# Substitutions in a nanobody against a RelE/ParE family toxin

The target was a RelE/ParE family toxin from a type II toxin-antitoxin system of Eubacteriales. The site was a mostly helical surface, with an apolar patch bordered by charged side chains.

Target sequence: MKLRYTPEARADVREMLEYIRETLKNPLAANRIAARLLESCSRLKDQPLMGATLAEKVGRETDLRYLISGKHIVFYRVEDDAVSVIRILDGRTNYMRVLFHEQN

Starting nanobody (VHH): EVQLVESGGGLVQAGGSLGLSCSASGLIGRIYLMGWYRQAPGKQREFVARITVDGIAYYADTVKGRFTISRDNAKNTVYLQMNSLKPEDTAVYYCSSEYKFEDEYWGQGTLVTVSS

A model of the two together, with the target as the first chain:
């Protein structure tokens, strides 16, 4: 299957890597984390169903699946001809707020 | 313009060895992931091996212990050493590279034929 990234997912990665490189002053870790995330996402081309269903994890209606790569969670959707990576978020944060937008 | 060029394919007897290489040109920035896929006639393209920019290798179960992936970052080249070849390894082998979280580039493929 093809692998696609939403603009939001690409921004998630860019912001994460910029933080590691510039704020934490650790470009070697940024390269390693980028490579690990990309490898994890690339597995979805071969095994699109390897991640768990998010609906079961959080008890809400959603078609998202997720997989864990290090301290990050890759949220994705399986489509007819592609796997779309929707967000890549730090698993230690309130990622539900980001994924589902709080009202008000 | 990005180009990936595979070489090293050919005909080999079962039990033999063959080395593949793939050179990437025209890339701007860091190539985080390089790899090999293969496609046998009438089958879907399948994963063979991947290697990260820092040298961590991943293999399909069907090739573990027989194939070794490596890369030379200075040359932007990935290698696949194939040992103990079997007839079921016969396929067109494709090089891949991923250097941004969208850009995926493929070579034209090189045929490997393993005869009994």

Numbering is sequential along each chain and follows no antibody scheme. The site centered on the target's helical stretch from N31 to D46, with Y5, R10 and V13 nearby. All structures were modeled, and every statement about binding is a prediction drawn from them, not a measurement. Each mutant was built on the running best, initially the starting nanobody, and compared with it.

## D54A

D54 in CDR2 formed a salt bridge with target R36. With alanine there, predicted affinity decreased sharply, and the nanobody could no longer be placed reliably. Removing the carboxylate probably cost an important charge pair.

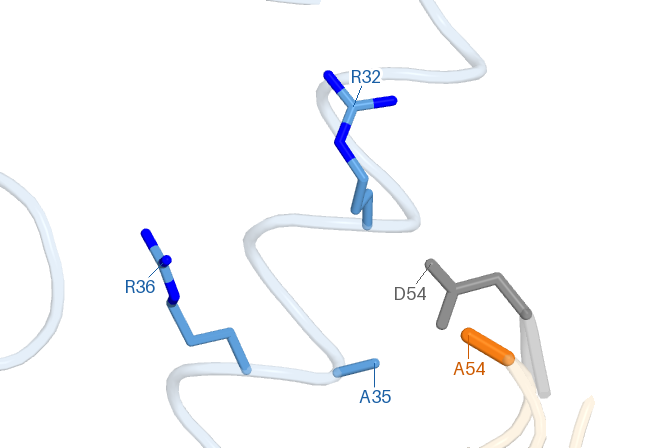
D54A near target R32, A35 and R36, with the old side chain gray, the new one orange and target residues blue. Each close-up shows one of several predicted models, with close polar atoms joined by dashes; the text goes by what most predictions agree on, which may be fewer bonds.

## L33F/D54N

L33 in CDR1 lay against target L38 and E39, and was changed together with D54, the partner of target R36. The pair was computed to be strongly unfavorable, and no dependable pose emerged. Asparagine lacks aspartate's charge and phenylalanine may have crowded the helix, so either could have been responsible.

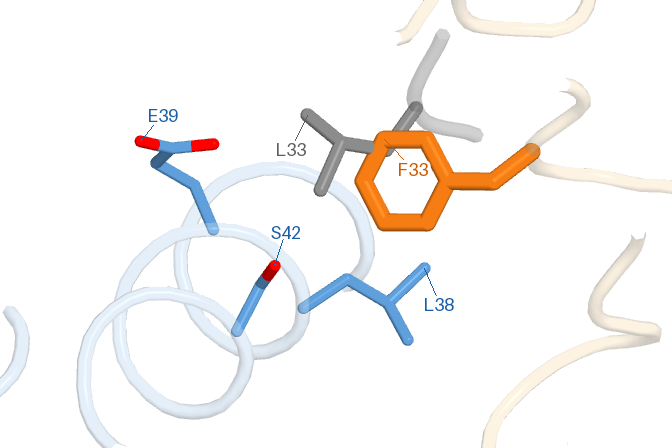
L33F beside target L38, E39 and S42.

## Y32F/R50K

Y32 in CDR1 covered target N31, A34 and A35. R50 in CDR2 made salt bridges to target E39 and D46 and touched S42. Computed binding went far down, leaving the complex without a trustworthy arrangement. Lysine keeps the charge but may not span separate carboxylates as arginine can, although the missing tyrosine hydroxyl could also have mattered.

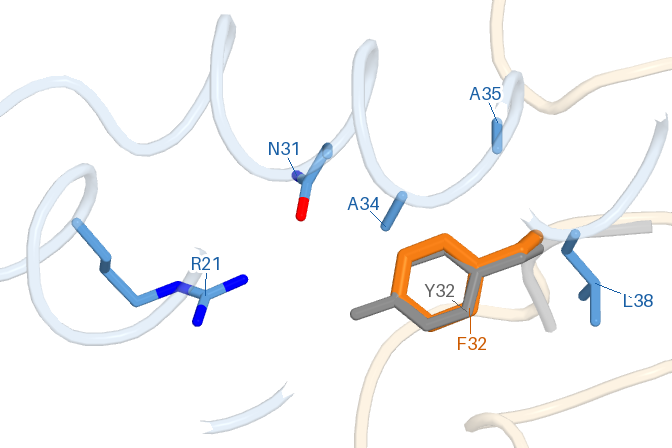
Y32F with target R21, N31, A34, A35 and L38.

## R30Y

R30 in CDR1 rested on target N31 and hydrogen-bonded to it. Predicted affinity was essentially unchanged by tyrosine, and the substitution was not kept. The ring only grazed N31, suggesting that the original contact contributed little.

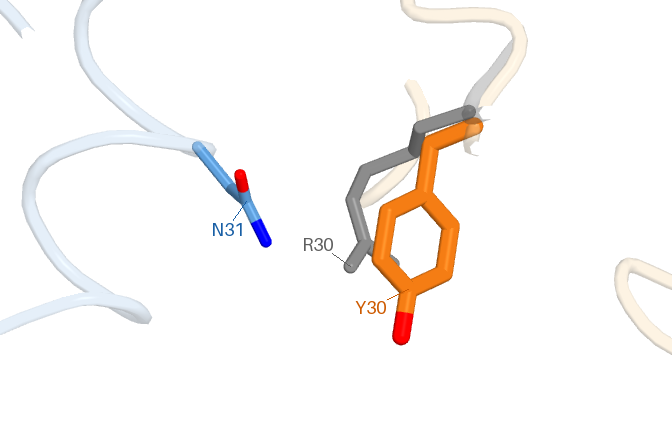
R30Y next to target N31.

## R50Q/I56E

Both positions were in CDR2, where R50 paired with target E39 and D46 and I56 just brushed target R36. Predicted affinity decreased greatly, and the pose became uncertain. Removing a positive charge and adding a negative one plausibly suited the target's acidic patch poorly.

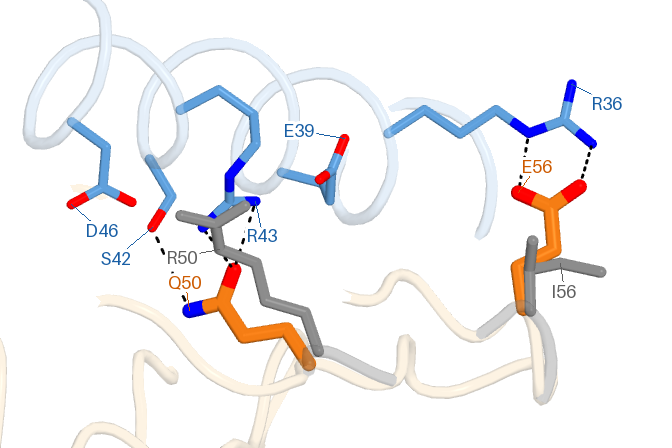
R50Q/I56E among target R36, E39, S42, R43 and D46.

## L33V/F101W

F101 in CDR3 sat in a pocket formed by target Y5, V13, A34, L37 and L38, while L33 met target L38 and E39. This mutant was computed to be unfavorable. Valine kept the same partners. Tryptophan reached target L17 and made a backbone hydrogen bond with R10 but lost L37, and nanobody E98 slipped off target L38. The larger ring may have fitted less well, or the shorter valine may have packed more loosely.

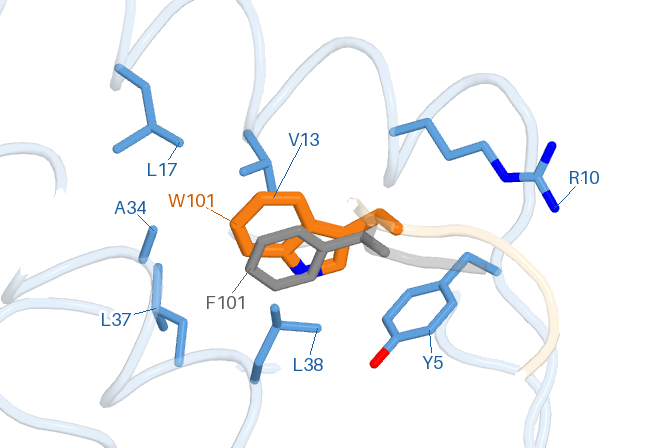
F101W amid target Y5, R10, V13, L17, A34, L37 and L38.

## E104W

E104 in CDR3 lay along target K45 and formed a salt bridge with it. Computed binding went down with tryptophan, so the starting nanobody remained the running best. The indole still touched K45, but packing apparently could not replace the charge pair.

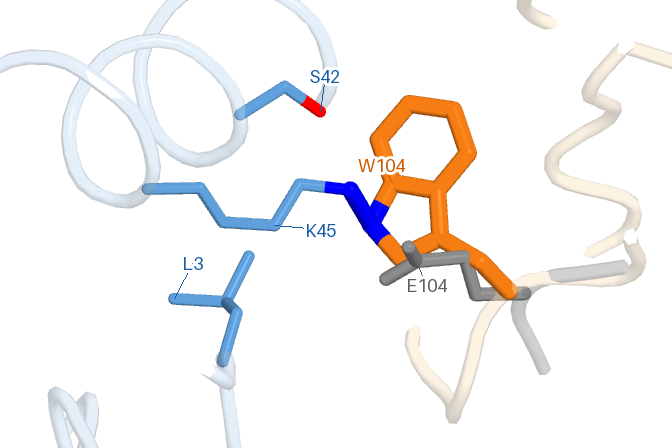
E104W near target L3, S42 and K45.

## Y32L/E98Q

Y32 lay over target N31, A34 and A35. E98 in CDR3 touched target L38, hydrogen-bonded to S42 and paired with K45. Predicted affinity increased, and this mutant became the running best.

Leucine contacted target A34, A35 and L38, an apolar surface that should suit an aliphatic side chain. Glutamine gave up the salt bridge but kept the other contacts, and may have been less costly to bury than a carboxylate. Nanobody E104 also stopped packing against target K45. The gain could not be assigned to either substitution alone.

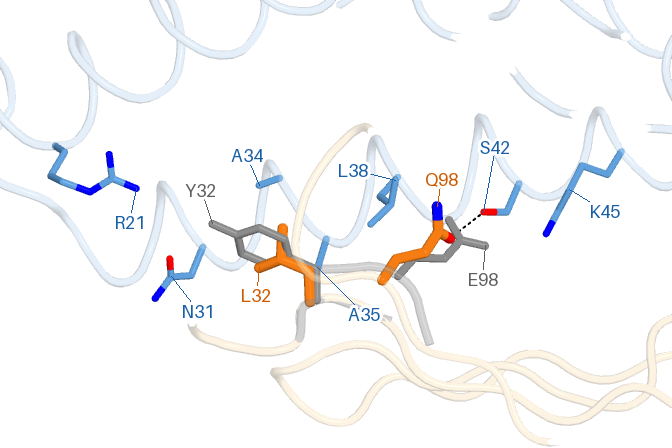
Y32L/E98Q with target R21, N31, A34, A35, L38, S42 and K45.

## F101D/E102Y

F101 occupied the apolar pocket, while its CDR3 neighbor E102 now only skimmed target Y5 and R10. The combination was computed to be unfavorable. Aspartate made just a backbone hydrogen bond to target R10, and the new tyrosine settled against target Y5, V13 and L38. That ring seemed to stand in partly for the lost phenylalanine.

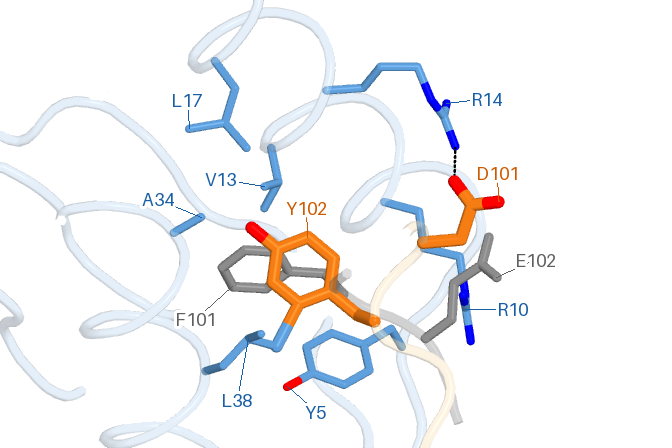
F101D/E102Y near target Y5, R10, V13 and L38, with the old binder laid onto the new pose.

## L32Y/R50K

L32 contacted target A34, A35 and L38, and R50 bridged target E39 and D46. Computed binding went down steeply. The restored tyrosine kept leucine's partners, added target N31 and hydrogen-bonded to R21. Lysine held target E39 and hydrogen-bonded to S42, but did not reach D46. Since contacts were gained elsewhere too, the missing bridge was a plausible cause, though the reversion at position 32 may have contributed.

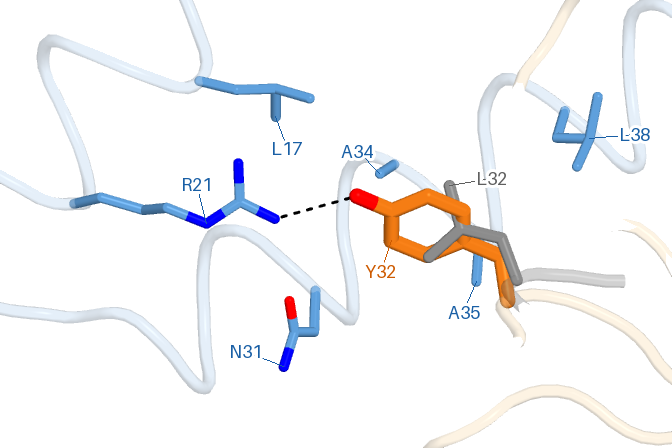
L32Y beside target L17, R21, N31, A34, A35 and L38.

## K100D

K100 in CDR3 made only glancing contact with target L38. Reversing its charge was computed to be favorable, and K100D joined Y32L/E98Q in the running best. Aspartate was just as peripheral, but nanobody E102 now rested against target R10. Direct contacts at position 100 did not explain the gain; a more negative loop may have sat better near the target's basic residues.

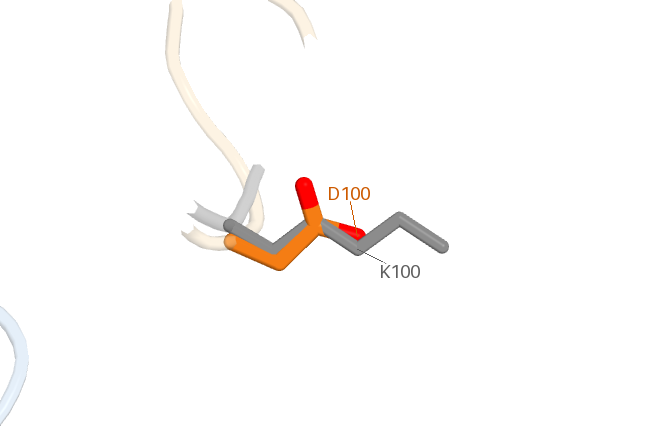
K100D, with no target residue close enough to be drawn.

## L33I/R50P

L33 touched target L38 and E39, while R50 engaged target E39, S42 and D46. A large decrease in predicted affinity followed, with no reliable placement of the nanobody. Proline cannot form salt bridges and may have distorted the backbone, on top of any cost from isoleucine.

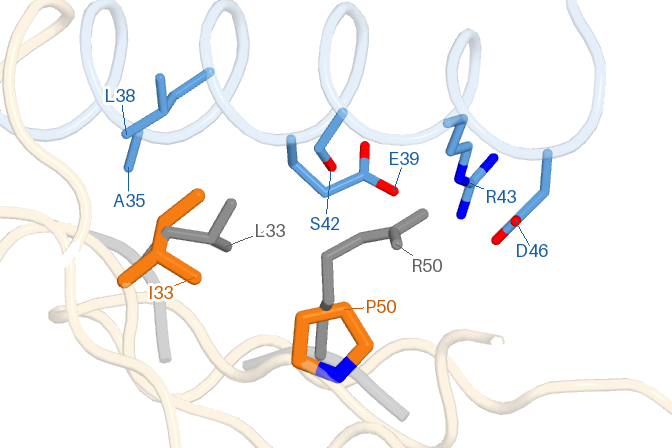
L33I/R50P with target A35, L38, E39, S42, R43 and D46.

## Y58F/F101Y

Y58 in CDR2 leaned on target E39, and the pocket around F101 now included target I88. Removing one hydroxyl and adding another was computed to be highly unfavorable. F58 still met target E39, while Y101 hydrogen-bonded to the backbone of target A34 and L38 and lost I88. Burying a polar group may have cost more than those bonds returned, but the change at position 58 could not be excluded as a cause.

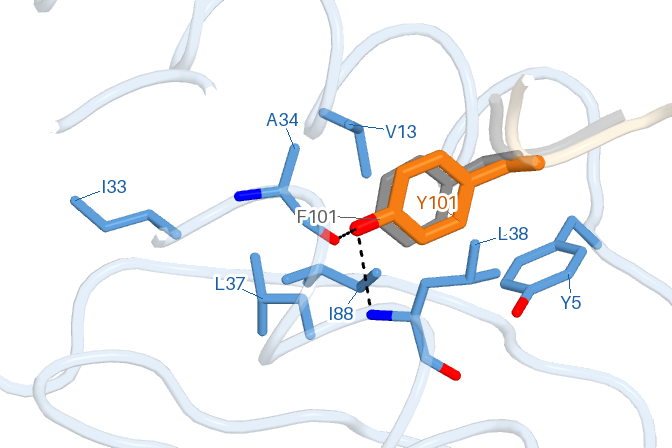
F101Y amid target Y5, V13, I33, A34, L37, L38 and I88.

## Y58R/F101L

The same positions changed again, Y58 on target E39 and F101 in the pocket. Computed binding went down. Arginine formed a salt bridge with target E39 but approached the like-charged R43. Leucine touched target R10 while losing A34, L37 and I88. Elsewhere, nanobody E102 gained a salt bridge to target R10, and Q98 lost its hydrogen bond to target S42. An underfilled pocket and charge repulsion were both possible reasons.

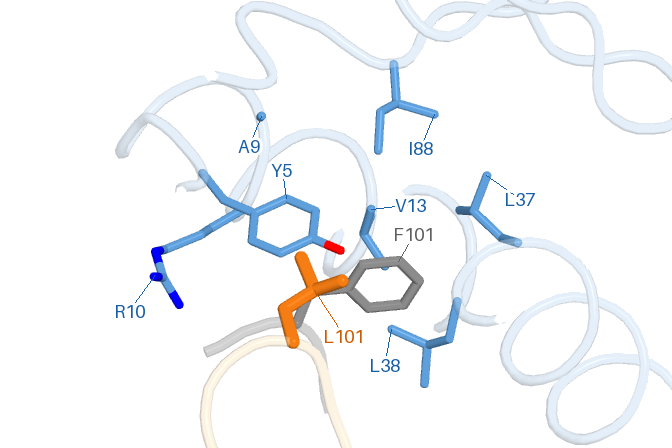
F101L among target Y5, A9, R10, V13, L37, L38 and I88.

## M34W/V53I

M34 in CDR1 had no persistent contact with the toxin, and V53 in CDR2 touched target N31. Predicted affinity increased, and both substitutions entered the running best. Tryptophan likewise made no steady contact and isoleucine still met N31, so the contacts offered no explanation. Better support of the loops from within the nanobody was one possibility.

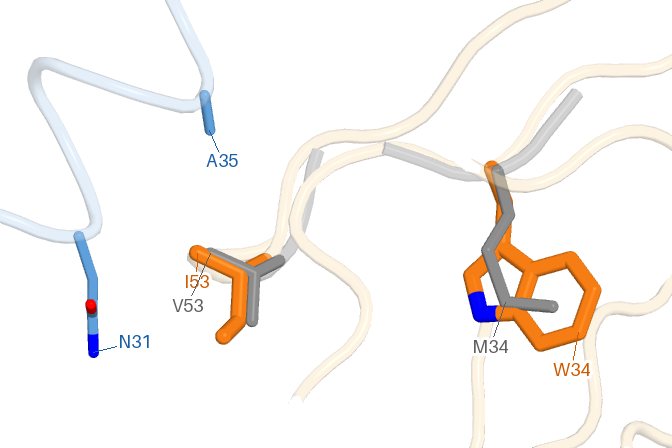
M34W/V53I with target N31 and A35.

## L33I

L33, still against target L38 and E39, was this time changed alone. Computed binding went down, and leucine was retained. Isoleucine kept both partners and added target A35, so the cost probably lay in shape: branching close to the backbone may fit poorly here, as the valine-containing mutant also suggested.

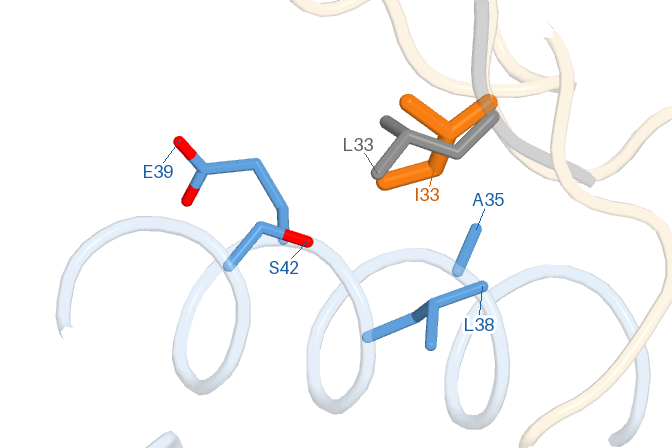
L33I beside target A35, L38, E39 and S42.

## The final design and what the target wants

The best design carried Y32L/M34W/V53I/E98Q/K100D. Its predicted affinity was far above that of the start, and its interface was modeled with confidence.

Final sequence: EVQLVESGGGLVQAGGSLGLSCSASGLIGRILLWGWYRQAPGKQREFVARITIDGIAYYADTVKGRFTISRDNAKNTVYLQMNSLKPEDTAVYYCSSQYDFEDEYWGQGTLVTVSS

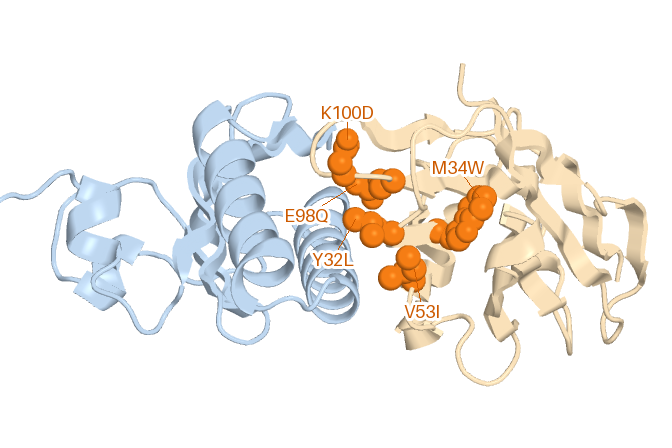
The final complex, with the target pale blue, the nanobody pale orange and side chains that differ from the start as orange spheres.

The predictions favored an apolar center, with nanobody F101 in the pocket of target Y5, V13, A34, L37 and L38, and leucines at positions 32 and 33 against the helix. Around it they favored complementary polar groups: R50 facing target E39, D54 facing target R36, E104 facing target K45, and Q98 hydrogen-bonding to target S42. Aspartate was preferred to lysine at position 100. L32 with Q98, and W34 with I53, were supported only as pairs, while position 30 tolerated tyrosine.

The predictions argued against removing the acids at 54 and 104, and against β-branching at 33. Every mutant that replaced R50 or F101 also lost computed binding, although each carried a second substitution, so arginine and phenylalanine remained the best-supported choices there.